The target is the EIIA component of the ascorbate-specific PTS system from Psittacicella.

Target sequence: MSVNLKDSLLQNNSIRLKQKVATWQEAVKLGTDILEANGTITPDYYQAILKCEAEHGPYFHLCPGLAMPHARPEDGVKVNSFALVTLEEPVALSDGSLVDVFITLAGADNNSHMNALMQIMSTIEDEESDDGVDLERLRSCSSVEDVIKVIDTYVVTTEE

Starting nanobody, numbered sequentially along the chain: QVQLVETGGGLVQTGGSLRLSCKASGRVISYKIMGWFRQAPGKERDFVAKIDWDDGSATYADSVKGRFTISRDNASNMVYLLMNNLKPEDTAVYYCAATYRALLDLDSPEYYLYWGQGTQVTVSS

Predicted structure:
């Protein structure tokens, strides 16, 4: 069963914009705390993300400025869910890469994970941009309504 | 829209070589990871190799390590699989696939978002 990015963010009230944190771990925790409080993940999920990063490096760095923190379905996912956190100032990943947009993905199975990733990337894909993405679409949001407009504009209905 | 198209399959003798090509179109390179999988009749898709688009780092299945080489050409949006010293057990349909960088289960087909239609490789004795 696929998960809908917009519905999950609204149902879980899991959008936090222009936040201030000192570390990438704090940025990830802002998202996982919301999902944990809603019961869509257990506390094990945040710990699993930290463990995976320690073992593999910043595997969740998707593109300049964007991270998609995630672990495996068996690491404490109860319900497919997302959280969106944007930062006023970027934080550095362990390799020095700067990130100011974090989209936590909790996927209960492979199909949901794949669908969710496509939705996330659809929000920023831009064929006219030099690197094929336009992260400013999300970075510039100052309200939940701004985020919803971006999703409504670009996700699923922007193809063909 | 992202599309992956494989070419270069065919019939080859044991010990021979073959180079597969995968043309990526659309935004697949924004995902950063390209991979090759293969599927023999009646079997599941098995990981063959993957490459990071940005730094060119590659990982191989143990069964092909030392014989196969994955590479990419950023200018043409191409990924290649050079297969040397081919064996009958390499016979399969080979698929090009794409996903985002550093997924935990990148050796597993579940995490690959885009797939080509496949190209047949047959290794005769």
């Amino acid at each position: 069963m696929s998960v809908n990015l917009k519905d999950s963010l609204l149902q879980n009230n899991s959008i936090r914009l222009k936040q201030k944190v000192a570390t990438w771990q704090e940025a990830v925790k802002l998202g996982t705390d919301i999902l944990e409080a809603n019961g869509t993940i257990t506390p094990d999920y945040y710990q699993a993300i930290l463990k995976c990063e320690a073992e593999h490096g910043p595997y969740f760095h998707l593109c300049p400025g964007l991270a998609m923190p995630h672990a495996r379905p068996e690491d404490g996912v109860k319900v497919n869910s997302f959280a969106l956190v944007t930062l006023e100032e970027p934080v550095a990943l362990s390799d020095g890469s700067l990130v100011d947009v974090f989209i936590t993905l909790a996927g209960a199975d492979n199909n949901s994970h794949m669908n969710a990733l496509m939705q996330i990337m659809s929000t920023i894909e831009d064929e006219e941009s030099d690197d094929g993405v336009d992260l400013e679409r999300l970075r510039s949001c100052s309200s939940v309504e701004d985020v919803i407009k971006v999703i409504d504009t670009y996700v699923v209905t922007t193809e063909e | 829209q992202v599309q992956l198209v494989e070419t270069g399959g065919g019939l080859v003798q044991t010990g021979g070589s073959l180079r597969l090509s995968c043309k990526a179109s659309g935004r697949v390179i924004s995902y950063k990871i390209m991979g090759w999988f293969r599927q023999a009749p009646g079997k599941e898709r098995d990981f063959v190799a993957k490459i990071d688009w940005d730094d060119g780092s590659a990982t191989y299945a143990d069964s092909v390590k030392g014989r196969f080489t994955i590479s990419r050409d950023n200018a043409s949006n191409m990924v290649y699989l050079l297969m040397n010293n081919l064996k009958p057990e390499d016979t399969a349909v080979y698929y090009c696939a794409a996903t985002y960088r550093a997924l935990l289960d990148l050796d597993s087909p579940e995490y690959y978002l885009y797939w080509g239609q496949g190209t047949q490789v047959t290794v005769s004795s």

Every structure and change in binding described here comes from prediction, not from experiment.

## Variant 1: K32→I and Y112→I

With K32→I and Y112→I, computed binding is essentially unchanged. Position 32 in CDR1 gives up a faint contact with target L62, and position 112 in CDR3 gains an equally faint one with target M114. The binder shifts, but neither side chain anchors it. The starting design remains the reference, the best design so far.

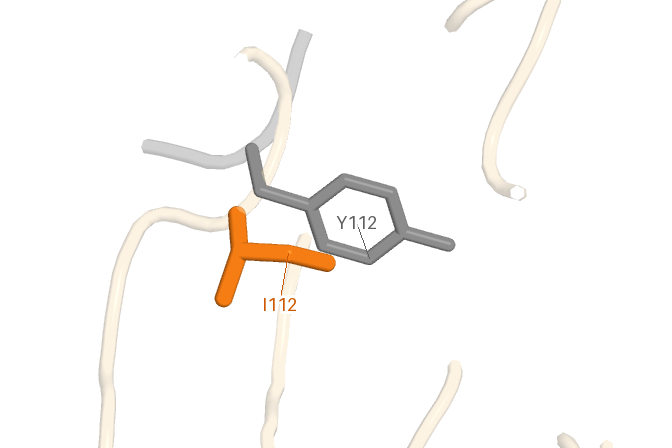
Y112→I has no target residue near enough to draw; close-ups show old side chains in gray, new ones in orange and target residues in blue. These views use one predicted model apiece and draw its polar contacts as dashes; the description keeps to bonds found in a majority of the models.

## Variant 2: Y100→D and L113→Y

The calculation strongly disfavors Y100→D with L113→Y. In the reference, these CDR3 residues rest against target L117 and M118, respectively. The variant cannot be placed reliably, so its contacts are unknown. Putting a charged aspartate against leucine is a plausible cost, though the substitutions are not tested separately.

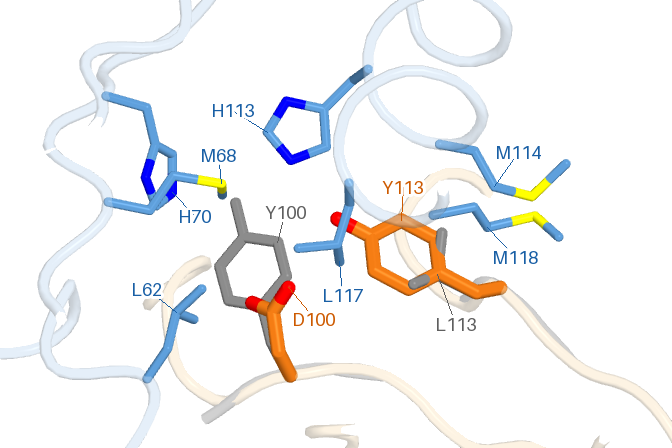
Y100→D and L113→Y, laid onto the reference pose near target M114, L117 and M118.

## Variant 3: S108→N and Y111→F

The predicted effect of S108→N and Y111→F is positive. Position 108 makes no lasting contact in either form. Where Y111 only grazed target N110, F111 packs against both N110 and M114. The binder also moves, bringing its A102 onto target L62 and its L103 from target H70 to M114 and L117. This added nonpolar packing may explain the gain, and both substitutions enter the reference.

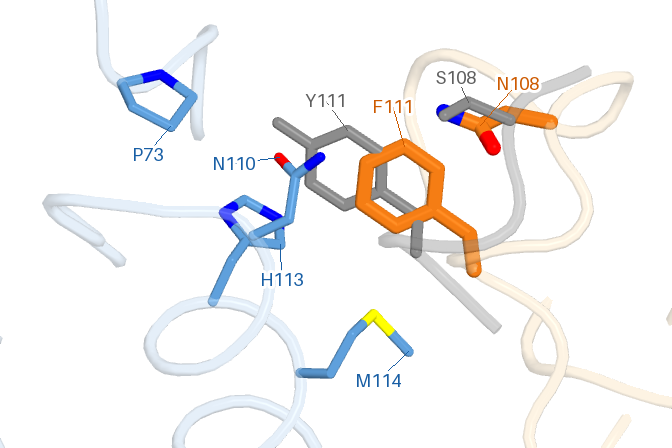
Y111→F and S108→N, with target P73, N110, H113 and M114.

## Variant 4: I29→P and L103→W

Computed binding goes down with I29→P and L103→W. The tryptophan keeps leucine's contacts with target M114 and L117 and adds H113, but neighboring binder L104 loses target R72. P29 merely brushes target D131. The larger ring may disturb CDR3, or proline may constrain CDR1 unfavorably.

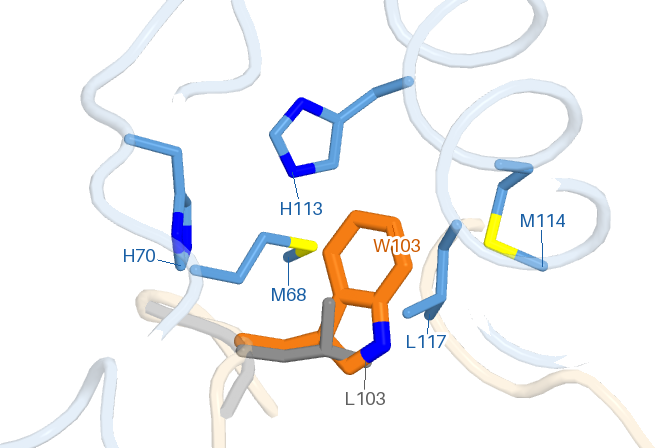
L103→W among target H70, H113, M114 and L117.

## Variant 5: Y100→P and A102→I

Combining Y100→P with A102→I gives a variant that is inferior by the score. Proline still meets target L117 and M121, but lacks tyrosine's contact with L62 and its hydrogen bond to E125. Binder A102 lay against target F60 and L62, with its backbone hydrogen-bonded to H70; I102 sits on target M114 and L117 instead. As the pose shifts, binder L103 loses those same two partners, which suggests that the branched isoleucine forces the loop to rearrange.

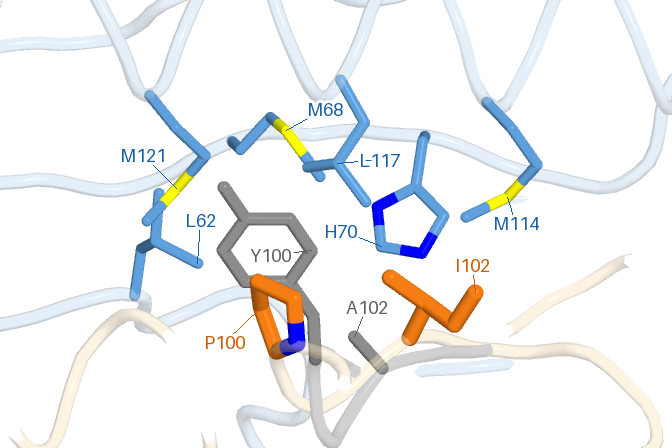
A102→I and Y100→P near target L62, M114, L117 and M121, with the old binder laid onto the new pose.

## Variant 6: A102→Y and F111→W

A102→Y together with F111→W has a negative predicted effect. Y102 leaves alanine's site at target F60 and L62 to lie against H70, M114 and L117, and binder L103 again loses the latter two. W111 keeps target M114 while trading N110 for H113. The repeated pattern suggests that there is little room for bulk at position 102.

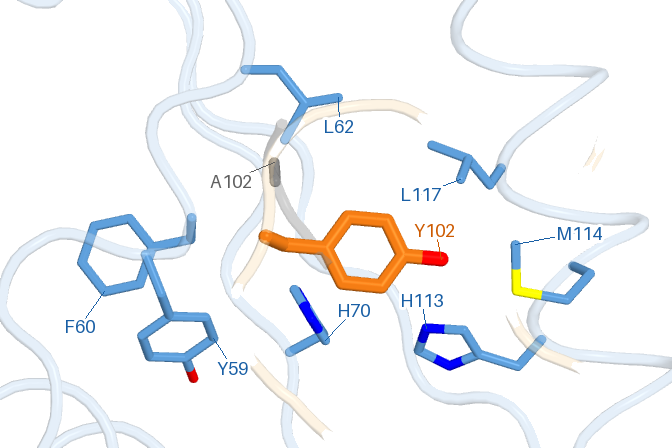
A102→Y, with target F60, L62, H70, M114 and L117.

## Variant 7: L113→Q and Y114→W

The calculation is about neutral toward L113→Q with Y114→W. Glutamine touches target M114 and M118 just as leucine did, perhaps because its methylene groups offer similar packing. Binder position 114 goes from a glancing contact with target M118 to none that persists, so the larger ring finds no use. The reference stays as it is.

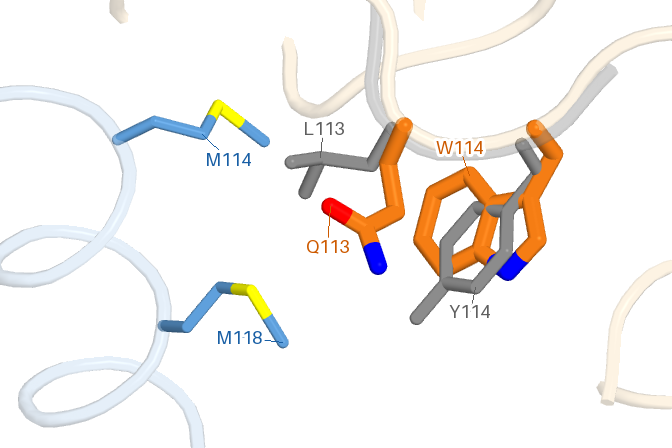
L113→Q and Y114→W beside target M114 and M118.

## Variant 8: I29→T and L104→I

I29→T with L104→I is disfavored by the calculation. Position 29 has no stable partner before or after. L104, however, lay against target C52, Y59 and R72 and made a backbone hydrogen bond to H70. In the shifted pose, I104 lands on target N110 and M114, while binder L103 takes over much of the vacated site. Isoleucine branches closer to the backbone than leucine, which might alter the loop in this sequence context.

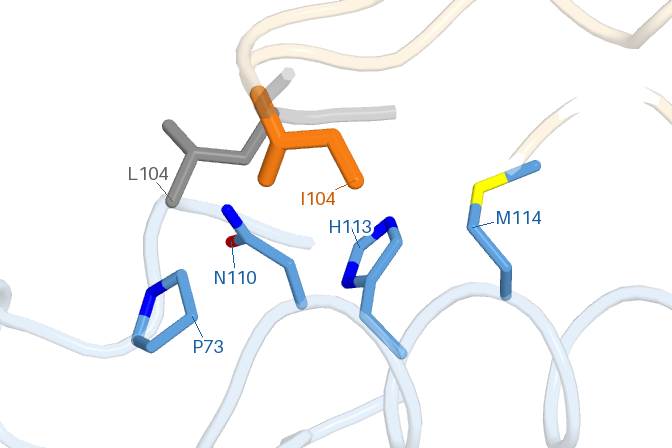
L104→I near target N110 and M114, with the old binder laid onto the new pose.

## Variant 9: V28→I and S30→L

Computed binding goes up with V28→I and S30→L. Position 28 stays off the target, but L30 reaches target M121, E125 and G132, where serine had no steady contact. Binder I29 also gains target D131, and binder L104 gains target A71. Leucine's longer nonpolar side chain plausibly fills unused space beside the methionine, although I28 may help indirectly. This variant becomes the reference.

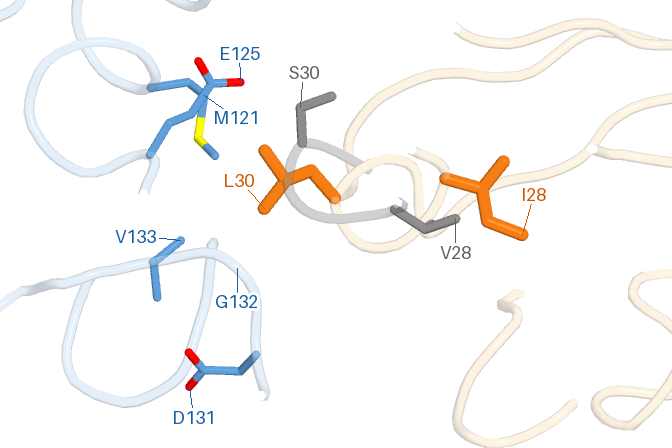
S30→L and V28→I, with target M121, E125, D131 and G132.

## Variant 10: R27→S and L104→I

For R27→S with L104→I, the predicted effect is negative. Short, neutral serine cannot keep arginine's salt bridge to target E127. The pose shifts, and I104 again leaves the site around target C52, Y59 and R72 for N110, H113 and M114. Binder A102 also loses target F60 and L62. Either the missing charge pair or the displaced CDR3 could be responsible.

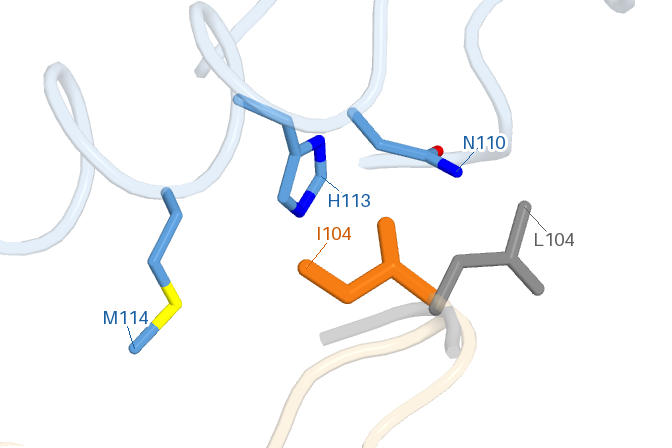
L104→I near target N110, H113 and M114, with the old binder laid onto the new pose.

## Variant 11: R27→K and A102→S

The variant carrying R27→K and A102→S is inferior by the score. Lysine keeps the positive charge, touches target E127 and G132 and hydrogen-bonds to the backbone of S129, yet the salt bridge is gone. S102 only skims target H70, losing alanine's backbone hydrogen bond and its packing against F60 and L62 as the binder moves. A hydroxyl may suit that nonpolar spot poorly, even on a small residue.

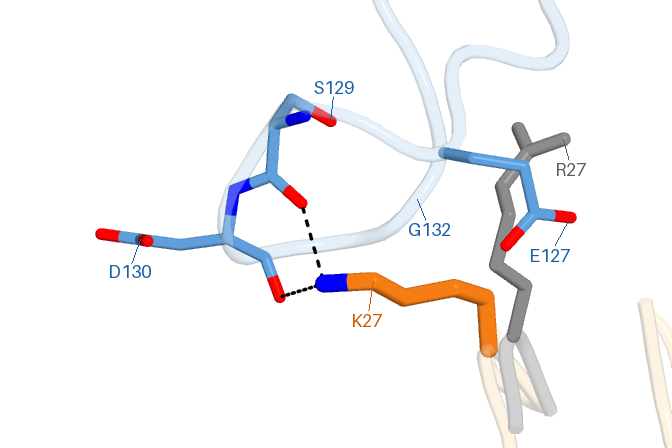
R27→K near target E127, S129 and G132, with the old binder laid onto the new pose.

## Variant 12: A102→G and L113→Y

The calculation favors A102→G with L113→Y. Glycine exchanges alanine's firmer contacts for light ones along target Y59 to L62, M68 and H70, and its flexibility may help the loop settle. Y113 keeps the packing against target M114 and M118 and adds a hydrogen bond to the M114 backbone. Both substitutions are carried forward. Since tyrosine is accommodated here, Y100→D looks the likelier cause of the loss in variant 2.

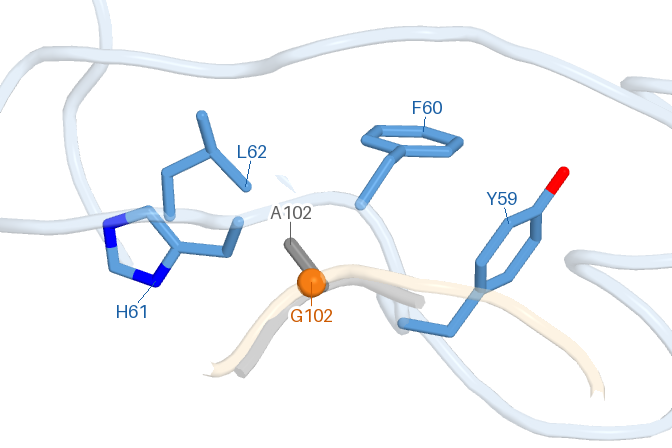
A102→G beside target Y59, F60, H61 and L62.

## Variant 13: E110→I and Y112→A

Computed binding falls sharply with E110→I and Y112→A. Isoleucine's side chain cannot replace glutamate's hydrogen bond to target N110, and A112 loses a marginal contact with target M114. The pose shifts, and over in CDR1, R27 loses its salt bridges to target E125 and E127. The local losses seem small for such a drop, so one or both original residues may also support the shape of CDR3.

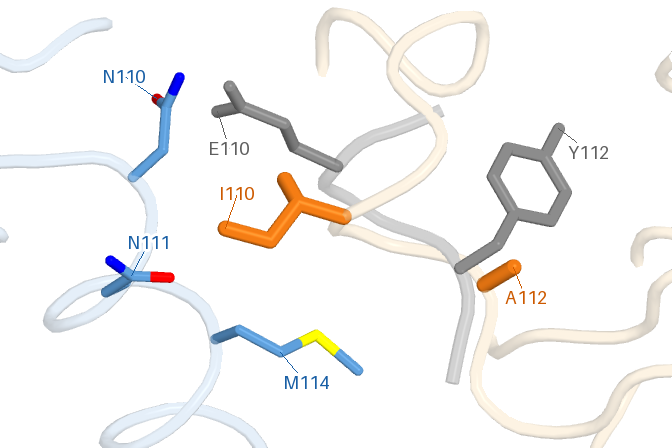
E110→I and Y112→A, with target N110, N111 and M114.

## Variant 14: Y100→R and G102→Y

Y100→R with G102→Y has a strongly negative predicted effect. No dependable pose emerges, so any explanation rests on the reference. There, Y100 covers target L117 and M121, a nonpolar surface unlikely to welcome arginine's charge. G102 lies close along the target loop around F60, where a tyrosine ring probably cannot fit.

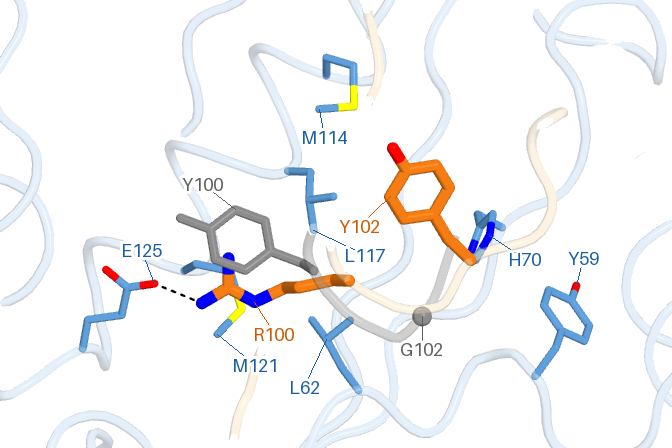
G102→Y and Y100→R, with target Y59, L62, H70, L117 and M121.

## Variant 15: Y100→F and Y113→T

The pair Y100→F and Y113→T is disfavored by the calculation. Phenylalanine retains target L117 and M121 and adds M118. The short T113 hardly reaches target M114, giving up tyrosine's hydrogen bond and its packing against both methionines. That is the most visible cost, but binder R27 also loses its salt bridge to target E125, and the missing hydroxyl at position 100 may matter too.

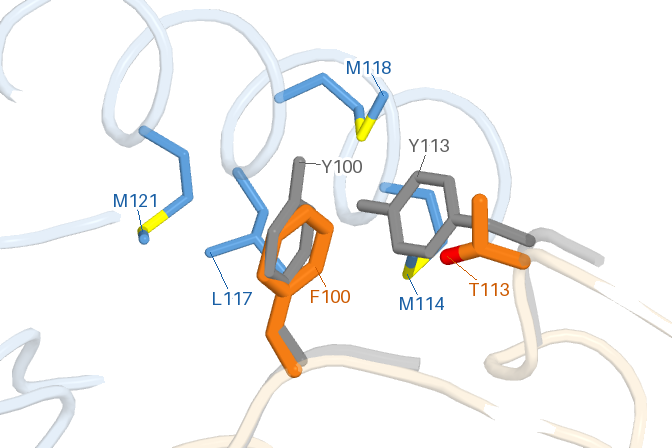
Y100→F and Y113→T, with target M114, L117, M118 and M121.

## Variant 16: L104→I and F111→Y

With L104→I and F111→Y, the variant is superior by the score. This time I104 stays in leucine's site against target C52, H56, Y59 and R72, and keeps the backbone hydrogen bond to H70. The restored Y111 hydrogen-bonds to target N110 and H113 while still covering M114, and binder D105 gains packing against target R72. Both substitutions join the reference.

Context evidently matters: L104→I appeared in two disfavored variants, and removing this same tyrosine was part of a favored one. Y111, or the G102 and Y113 acquired since, may help hold the loop in place.

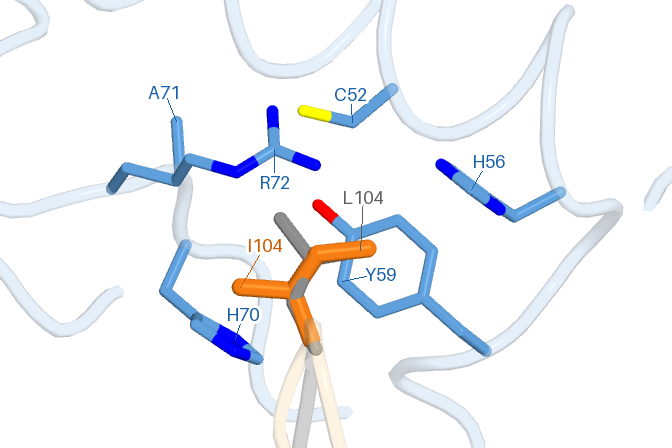
L104→I among target C52, H56, Y59, H70 and R72.

## Variant 17: L103→T and Y112→N

L103→T with Y112→N sends computed binding steeply down. Leucine packed against target H70, H113 and L117, which the smaller, more polar threonine only grazes. Binder Y111 also loses its hydrogen bond to target H113. Position 112 keeps its faint contact with target M114, so the contacts point toward position 103, though a structural role for Y112 remains possible.

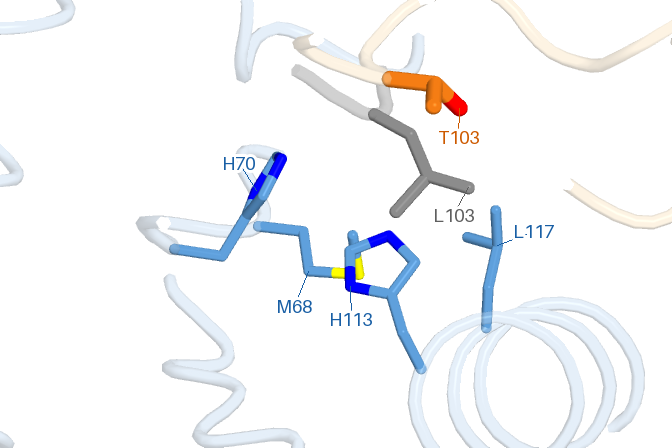
L103→T, with target M68, H70, H113 and L117.

## The final design and what the target favors

Variant 16 is the best design overall, with predicted binding far above that of the start. It carries V28→I, S30→L, A102→G, L104→I, S108→N and L113→Y, while position 111 has returned to tyrosine. Its interface is modelled with confidence.

Final sequence: QVQLVETGGGLVQTGGSLRLSCKASGRIILYKIMGWFRQAPGKERDFVAKIDWDDGSATYADSVKGRFTISRDNASNMVYLLMNNLKPEDTAVYYCAATYRGLIDLDNPEYYYYWGQGTQVTVSS

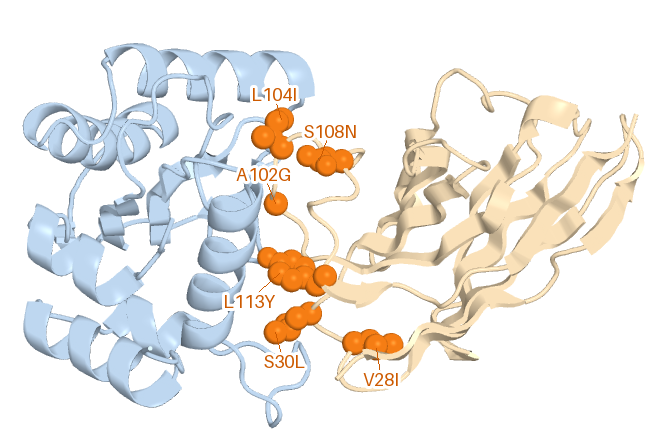
The final complex, with the target in pale blue, the binder in pale orange and side chains that differ from the start as orange spheres.

Because the substitutions come in pairs, preferences at single positions are inferences. The predictions favor a largely nonpolar CDR3 core: tyrosine at 100 over target L117 and M121, leucine at 103 against target H70, H113 and L117, and an aliphatic residue at 104 in the site formed by target C52, H56, Y59 and R72. Leucine fits that site, while isoleucine does so only in some contexts. Between these anchors, position 102 does best as glycine or alanine.

Around the core, the predictions favor tyrosines at 111 and 113, which combine packing on the target's M114 helix with hydrogen bonds. Binder E110 hydrogen-bonds to target N110, and binder D105 pairs with target R72. In CDR1, they favor leucine at 30 beside target M121 and arginine at 27 facing target E125 and E127.

The calculation disfavors variants with a charge or proline at 100, a bulky or polar residue at 102, tryptophan or threonine at 103, threonine at 113, or a replacement for R27 or E110. Substitutions that pull residue 104 out of its site are also best avoided, even when the shifted loop finds new contacts.